# Redesigning a three-helix minibinder against an M67 family metallopeptidase

The target was an M67 family metallopeptidase from *Paenibacillus*, possibly a single domain of the full protein. The site posed a mixed chemical problem: a greasy helical surface rich in proline, aromatic and aliphatic side chains, bordered by loops with exposed backbone and an acidic residue. A binder had to cover the first without neglecting the second.

Target sequence: MTAFQGTPPPIWLDSSVQLMLGKHLLTCLPHEACGLLLGTAAAGGILVSSYVPLSNVAPDPLHAFVPDPSEWVSALFSSPVPIGLFHSHPTSPPWPSPADLQGLNALGPEFCAYLIGSPGTDCENSPDLSGFIISREPGPDGQPRPQLLHTAIQVLLK

Starting design, a 76-residue minibinder: MKEEEKKKKRQERVKRSIIHFAKGATIDEMYEALKALKEKRDSTTNPDLREIIDELIDYVEEVIALREIAEKEKKR

Modelled complex:
């Protein structure tokens, strides 16, 4: 009931997925990359164990992303199941824009994790990642209002 | 029993995702989705999964048909 939330649960990310996100981000430059995060969501946290890169078919892919509808539908049948979305910011920090927040309305309630990445500055080509939980708590008018709650990303080496 | 319940939950998850997609998709995007559903059906040997895909194909075809009718009525 409390209006104040506790610490959001962490997102556990297999190191293989972290590597795939970085490679996909770099391959798509200067366009935004996007894809589906696959895994398991439970009360103790979220595990992202696989990634499906999707083609970005936005009319302006430098500043927006629209996943290919055919690839999106095919990916819905994946194992493990889709639980989240990834997209990249080629030239800005990995933090949600107002447009990204509005885009949350397109995600069904089965989506609970959201990752945003930017090109990293280190020599290992690791992406600069921010992790978020998609919260759908009721707003002031009683309607669910999806929002992003920043949380930790914990990378699993094995 | 328990396997039937798990199957229903997975079916409902996929159905919700497709329904949510269809609410925002253009007619062209829905035709691309339909193509993907038909390809998945043709490659699937699991009869339970195949039944779900057939239901989704019917749903998307109905949404397309209704929207095409609405588009023609607006031109009148």
């Amino acid at each position: 009931m409390t209006a104040f939330q506790g610490t959001p649960p962490p997102i556990w990310l297999d190191s293989s997925v972290q590597l795939m996100l970085g490679k996909h981000l770099l391959t798509c430059l200067p366009h935004e990359a996007c894809g589906l995060l696959l895994g398991t969501a439970a009360a103790g946290g979220i595990l992202v164990s696989s990634y499906v890169p999707l083609s970005n078919v936005a009319p302006d892919p430098l500043h927006a992303f629209v996943p290919d509808p055919s690839e999106w539908v095919s990916a819905l049948f994946s194992s493990p199941v889709p639980i989240g979305l990834f997209h990249s910011h080629p030239t800005s920090p990995p933090w949600p824009s107002p447009a990204d927040l509005q885009g949350l309305n397109a995600l069904g309630p089965e989506f609970c994790a959201y990752l945003i990445g930017s090109p990293g500055t280190d020599c290992e080509n690791s992406p600069d990642l921010s992790g978020f939980i998609i919260s759908r708590e009721p707003g002031p008018d009683g309607q669910p209002r999806p929002q992003l709650l920043h949380t930790a990303i914990q990378v699993l080496l094995k | 029993m328990k396997e039937e319940e798990k199957k229903k939950k997975r079916q409902e998850r996929v159905k919700r995702s497709i329904i949510h997609f269809a609410k925002g998709a253009t007619i062209d995007e829905m035709y691309e989705a339909l193509k993907a559903l038909k390809e998945k059906r043709d490659s699937t040997t699991n009869p339970d999964l195949r039944e779900i895909i057939d239901e989704l194909i019917d749903y998307v075809e109905e949404v397309i048909a209704l929207r095409e009718i609405a588009e023609k009525e607006k031109k009148r």

Every structure and every verdict on binding below was computed by structure prediction; none was measured.

In the starting design, helices 1 and 2 of the binder covered target residues Pro69, Trp72, Val73, Leu76 and Phe77, and helix 3 added contacts to Phe77. Helix 1 also ran beside the target loop from Leu107 to Glu110. This design was the first incumbent, against which substitutions were judged.

## 1. H20Q/A36E/L37Y

This mutant was predicted to diminish binding strongly, and the incumbent stayed. Binder His20, on helix 1, had packed against target Ala106, Leu107 and Gly108; on helix 2, Ala36 had touched Ser70 and Val73, and Leu37 had touched Val73 and Phe77. The model could no longer place the binder reliably. A36E probably contributed by bringing a charge to Val73, though the three substitutions were not separated.

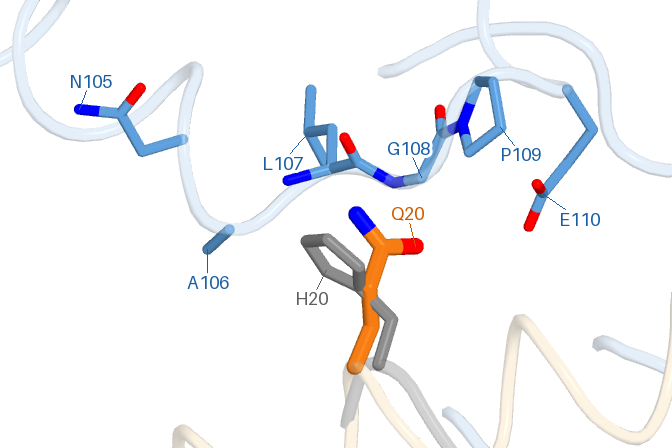
H20Q modelled on the earlier design's pose, near target Ala106, Leu107 and Gly108 (old side chain gray, new one orange, target blue). Dashes in these pictures mark polar contacts in a single prediction; only those that persist from model to model count as bonds in the text.

## 2. R16D/E29R/E32S

The combination was computed to be highly unfavorable, so none of it was kept. Binder Arg16, on helix 1, had lain at the edge of target Pro109 and Glu110, while Glu29 and Glu32 on helix 2 had rested on Pro69. No dependable placement remained. R16D put a negative charge near the acidic Glu110, a likely source of repulsion, but the share of each substitution is unknown.

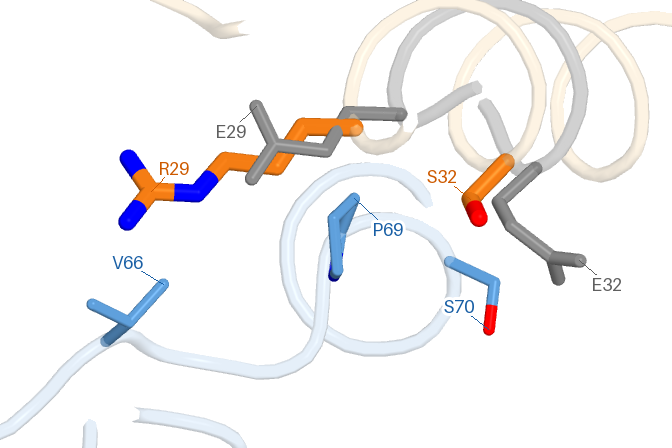
E29R and E32S on binder helix 2, near target Val66, Pro69 and Ser70.

## 3. E29L

Alone, this substitution was predicted to diminish binding strongly, and Glu29 was retained. The glutamate had packed on target Pro69 from the start of binder helix 2. Leucine is nonpolar and might have been expected to suit proline, yet the binder lost its well-defined position. The contacts do not explain why.

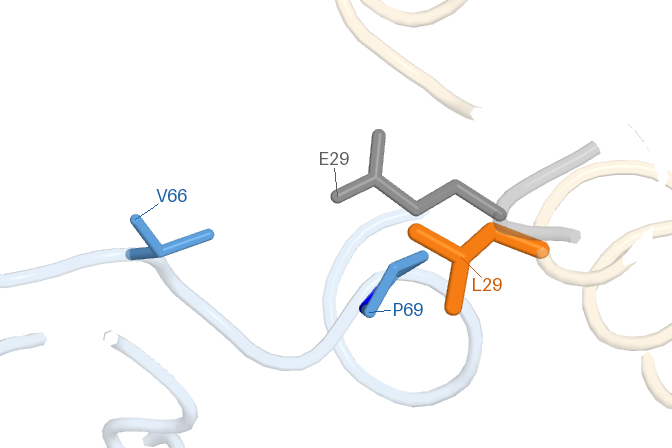
E29L modelled on the earlier design's pose, beside target Val66 and Pro69.

## 4. L37V

This single substitution, too, was computed to be highly unfavorable; the incumbent was unchanged. Binder Leu37, on helix 2, had packed against target Val73 and Phe77. Valine is equally greasy but shorter, and probably filled the space less well. The predicted complex was no longer well defined.

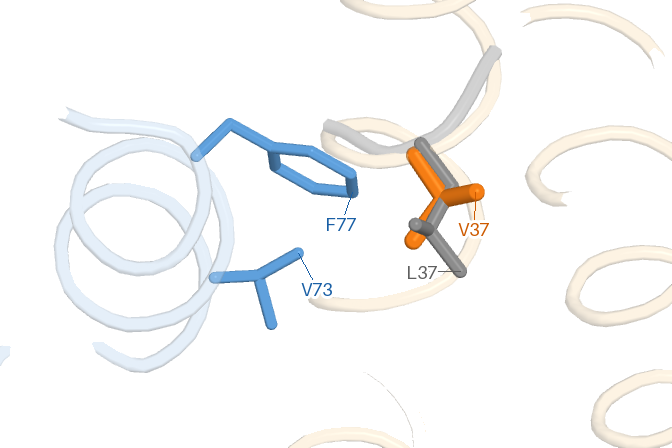
L37V modelled on the earlier design's pose, facing target Val73 and Phe77.

## 5. H20I

Replacing His20 alone was predicted to diminish binding strongly, and the histidine stayed. It had packed on target Ala106, Leu107 and Gly108, where helix 1 of the binder met a loop. Isoleucine offers bulk but neither an aromatic ring nor a polar group, which may be why the modelled interface became uncertain.

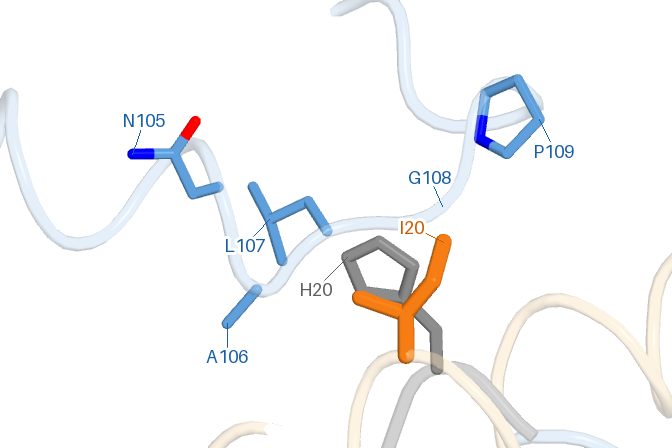
H20I on binder helix 1, near target Ala106, Leu107 and Gly108.

## 6. R13K/H20A/F21M

A large loss of binding was predicted for this mutant, and the incumbent stood. On binder helix 1, Arg13 had contacted target Val81 and Glu110, His20 the Ala106–Gly108 stretch, and Phe21 both Pro69 and Trp72. No trustworthy arrangement survived. H20A and F21M together removed two aromatic rings, a plausible cost, although the effects cannot be divided.

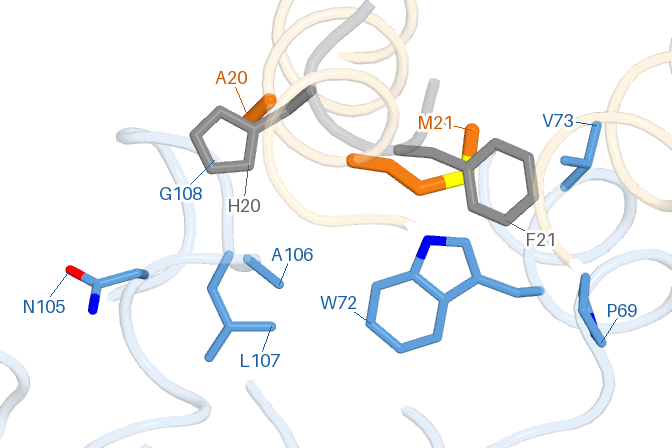
H20A and F21M on binder helix 1, near target Pro69, Trp72 and Ala106.

## 7. S17F/E29R/A36Y

These three substitutions were jointly computed to be highly unfavorable, and all were dropped. Binder Ser17 had packed on target Leu76, Glu29 on Pro69, and Ala36 on Ser70 and Val73. S17F and A36Y placed large rings where small side chains had sat close to the target, so crowding is a reasonable suspicion. The mutant had no clear predicted binding position.

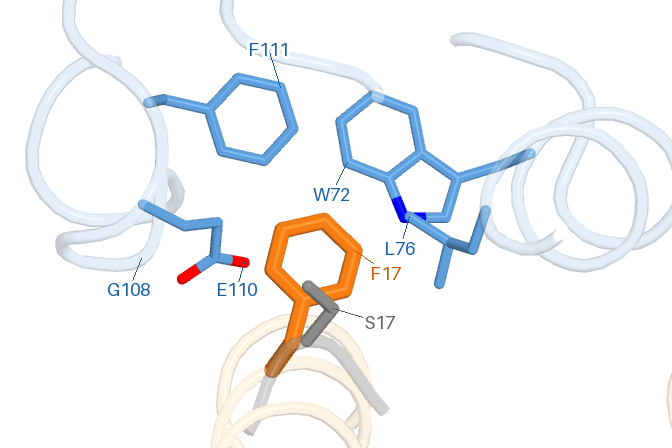
S17F modelled on the earlier design's pose, near target Trp72, Leu76 and Glu110.

## 8. R13L/H20F/A36S

The mutant was predicted to diminish binding strongly, leaving the incumbent in place. Arg13 had contacted target Val81 and Glu110, His20 the loop at Ala106–Gly108, and Ala36 both Ser70 and Val73. Phenylalanine kept a ring at position 20 but lost histidine's polarity, which may have mattered beside exposed backbone. The prediction did not settle on an interface, and no single substitution can be held responsible.

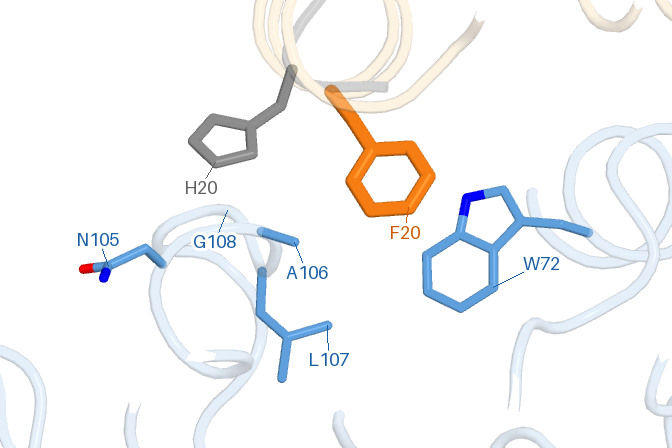
H20F modelled on the earlier design's pose, near target Ala106, Leu107 and Gly108.

## 9. R13M/E29Q/L37R

This set was computed to be highly unfavorable and was not carried forward. Arg13 had met target Val81 and Glu110, Glu29 had met Pro69, and Leu37 had met Val73 and Phe77. L37R probably hurt by pointing a positive charge at that greasy pair, but it was not tested alone. The binder's position again became unreliable.

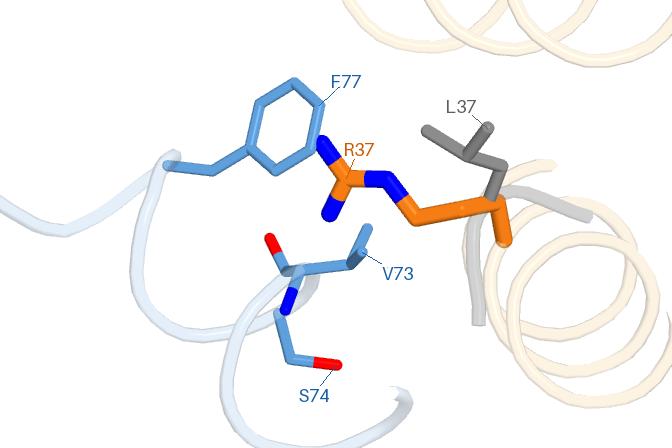
L37R modelled on the earlier design's pose, near target Val73, Ser74 and Phe77.

## 10. E32M

This substitution was predicted to boost binding, and E32M became part of the new incumbent. Position 32, on binder helix 2, packed on target Pro69 both before and after. What changed was the character of the contact: a charged side chain gave way to a flexible, nonpolar one, which probably suits proline better.

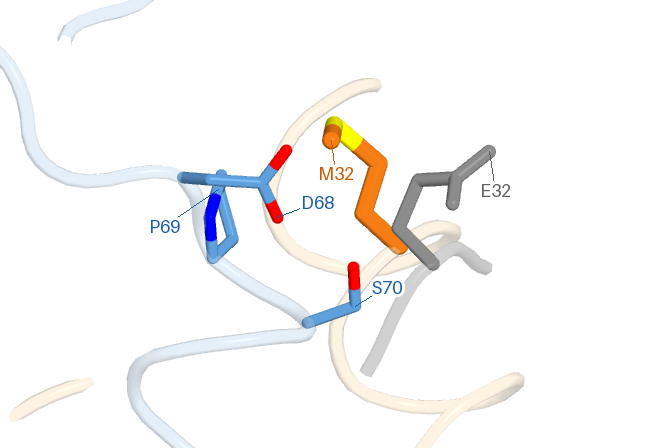
E32M on binder helix 2, near target Asp68, Pro69 and Ser70.

## 11. F21P/E29L/K40L

Set against the Met32 incumbent, this mutant was predicted to diminish binding strongly, and nothing was kept. Phe21 had packed on target Trp72, Glu29 on Pro69, and Lys40, farther along binder helix 2, on Phe77. Proline commonly disrupts helices, so F21P may have disturbed helix 1 as well as removing a ring. No credible complex emerged.

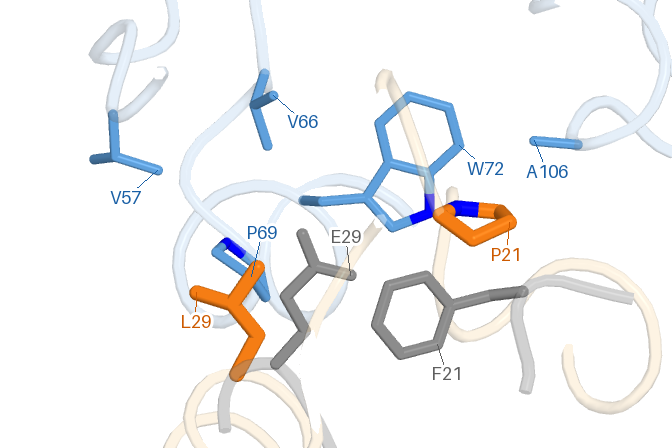
F21P and E29L modelled on the earlier design's pose, near target Val66, Pro69 and Trp72.

## 12. S17N/E29L/L49K

The three changes were together computed to be highly unfavorable, and the incumbent was retained. Binder Ser17 had packed on target Leu76 and hydrogen-bonded with Glu110 through both its backbone and its side chain; Glu29 had touched Pro69, and Leu49, on helix 3, Phe77. Asparagine is larger than serine and may have upset this close contact. The loss cannot be assigned to one position.

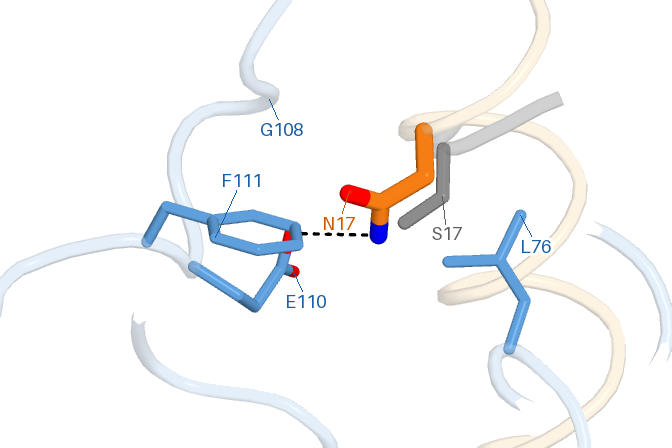
S17N on binder helix 1, near target Leu76, Gly108 and Glu110.

## 13. R13E/L37K/L49G

A strong loss of binding was predicted here, and the incumbent remained. Arg13 had packed on target Val81 and Glu110 and hydrogen-bonded to the backbone of Pro82, while Leu37 had covered Val73 and Phe77 and Leu49 had touched Phe77. R13E set like charges near each other at Glu110, a probable penalty within a mutant that had no firm predicted pose.

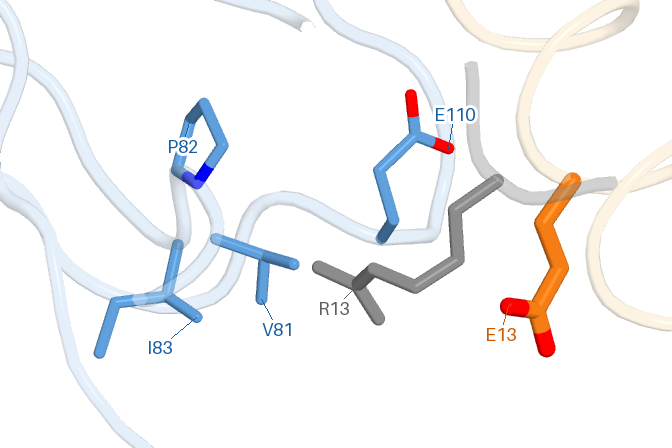
R13E modelled on the earlier design's pose, near target Val81, Pro82 and Glu110.

## 14. H20Y/E29I/L37G

This mutant was computed to be highly unfavorable and left the incumbent unaltered. His20 had packed on target Ala106, Leu107 and Gly108 and hydrogen-bonded to the backbone of Asn105 and Leu107. Glu29 had rested on Pro69, and Leu37 on Val73 and Phe77. L37G erased a whole greasy side chain, a likely part of the failure to find a stable placement.

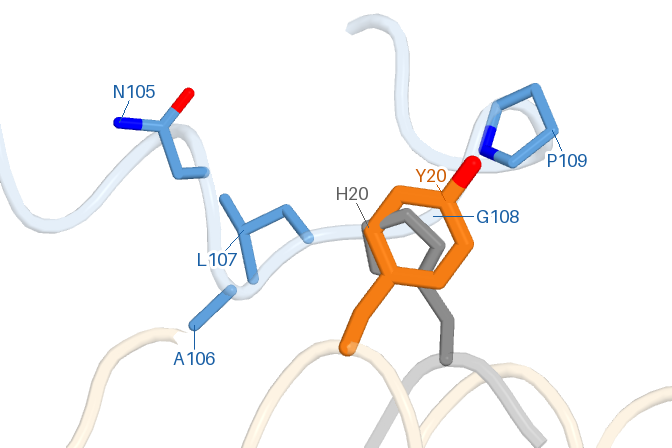
H20Y on binder helix 1, near target Asn105, Ala106 and Leu107.

## 15. K7E/R13A/A25Y

The mutant was predicted to boost binding, and all three substitutions were carried forward. Position 7 made no steady target contact before or after. At position 13, alanine gave up the packing on target Val81 and the hydrogen bond to Pro82's backbone, keeping only a marginal touch on Glu110. In the loop after helix 1, Tyr25 newly packed on Val66 and Pro69 and hydrogen-bonded to the backbone of Pro67. Tyrosine's mix of ring and hydroxyl plausibly suited that spot, though the gain belongs to the set.

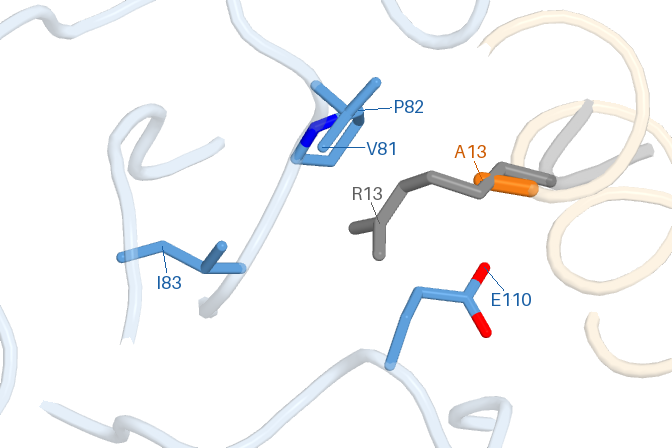
R13A on binder helix 1, near target Val81, Pro82 and Glu110.

## 16. E29I/A33M/L49K

Relative to the Tyr25-bearing incumbent, this mutant was predicted to boost binding by a large margin, and all three substitutions were adopted. On binder helix 2, Ile29 packed on target Val66 and Pro69, and Met33 on Pro69 and Val73, where Ala33 had made only slight contact. Lys49 gave up Leu49's contact with Phe77. Elsewhere, the unchanged Arg16 gained a salt bridge with Glu110, while Ser17 lost its hydrogen bonds there. The added nonpolar surface probably helped, but no substitution was isolated.

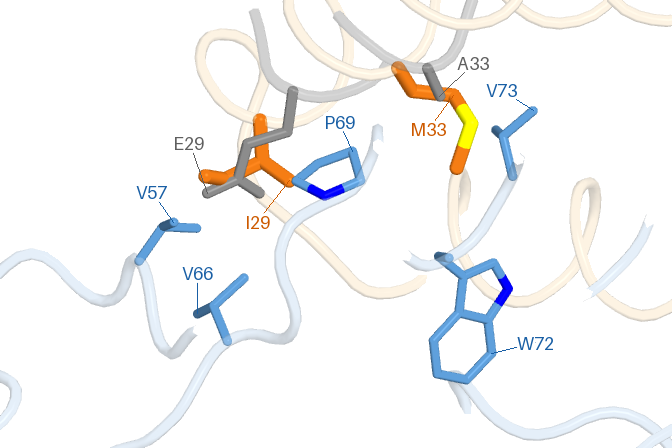
E29I and A33M on binder helix 2, near target Val66, Pro69 and Val73.

## 17. M33A/A36K/L66I

This mutant was predicted to diminish binding strongly, and the incumbent was left intact. Met33 had packed on target Pro69 and Val73, and Ala36 on Ser70 and Val73; Leu66, on helix 3, had no steady target contact. M33A withdrew nonpolar bulk while A36K introduced a charge, a pairing likely to weaken the greasy contact. The binder could not be positioned with any assurance.

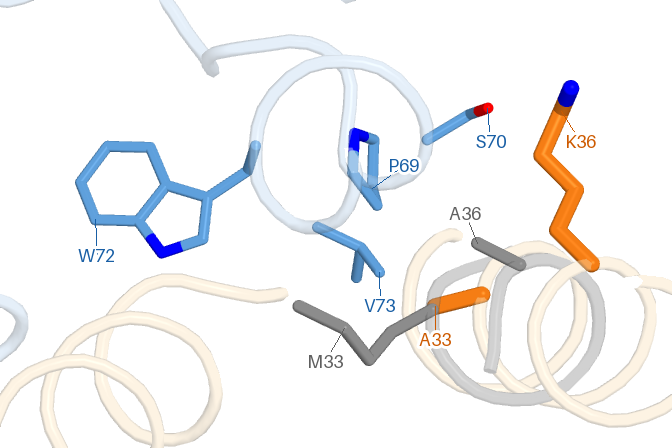
M33A and A36K modelled on the earlier design's pose, near target Pro69, Ser70 and Val73.

## The resulting design and what the target favors

The best design was the incumbent from the sixteenth mutant, carrying K7E/R13A/A25Y/E29I/E32M/A33M/L49K. It was predicted to bind far better than the starting design, with a confidently modelled interface.

Final design: MKEEEKEKKRQEAVKRSIIHFAKGYTIDIMYMMLKALKEKRDSTTNPDKREIIDELIDYVEEVIALREIAEKEKKR

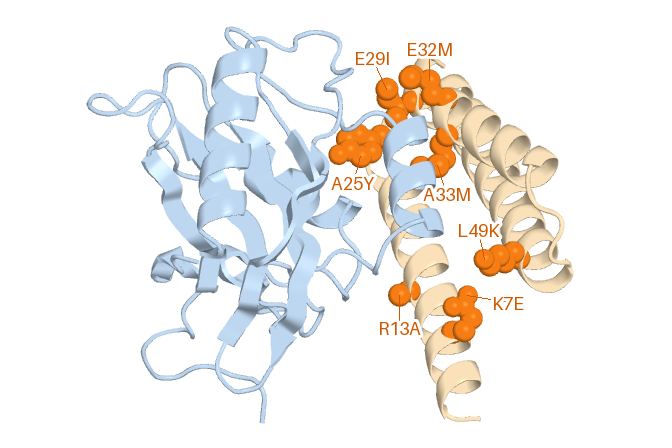
The whole final complex, with the target pale blue, the binder pale orange, and side chains that differ from the start shown as orange spheres.

The predictions favor a nonpolar binder helix 2 against target Val66, Pro69 and Val73. Methionine at position 32 has the clearest support, having been tested alone. Isoleucine at 29 and methionine at 33 belonged to a strongly favorable set, but position 29 depends on context: leucine alone failed in the starting design, and isoleucine failed in an earlier combination. Leucine at 37 is best kept against Val73, since valine alone was unfavorable and every other replacement failed in company. Small Ala36 also appears worth keeping; larger, charged and polar replacements all failed, though always alongside other changes.

On helix 1, His20 is favored beside the Ala106–Gly108 loop. Isoleucine alone failed there, as did mutants carrying glutamine, alanine, phenylalanine or tyrosine. Phe21 and Ser17 likewise look best unchanged, with less certainty because their replacements were never isolated. An arginine at 16 can pair with acidic Glu110, so a negative charge there is best avoided. Tyrosine at 25 and alanine at 13 arrived together, and their separate worth is unknown. Lysine at 49 was tolerated in the best design despite losing a contact with Phe77, a reminder that one contact fewer need not mean weaker predicted binding.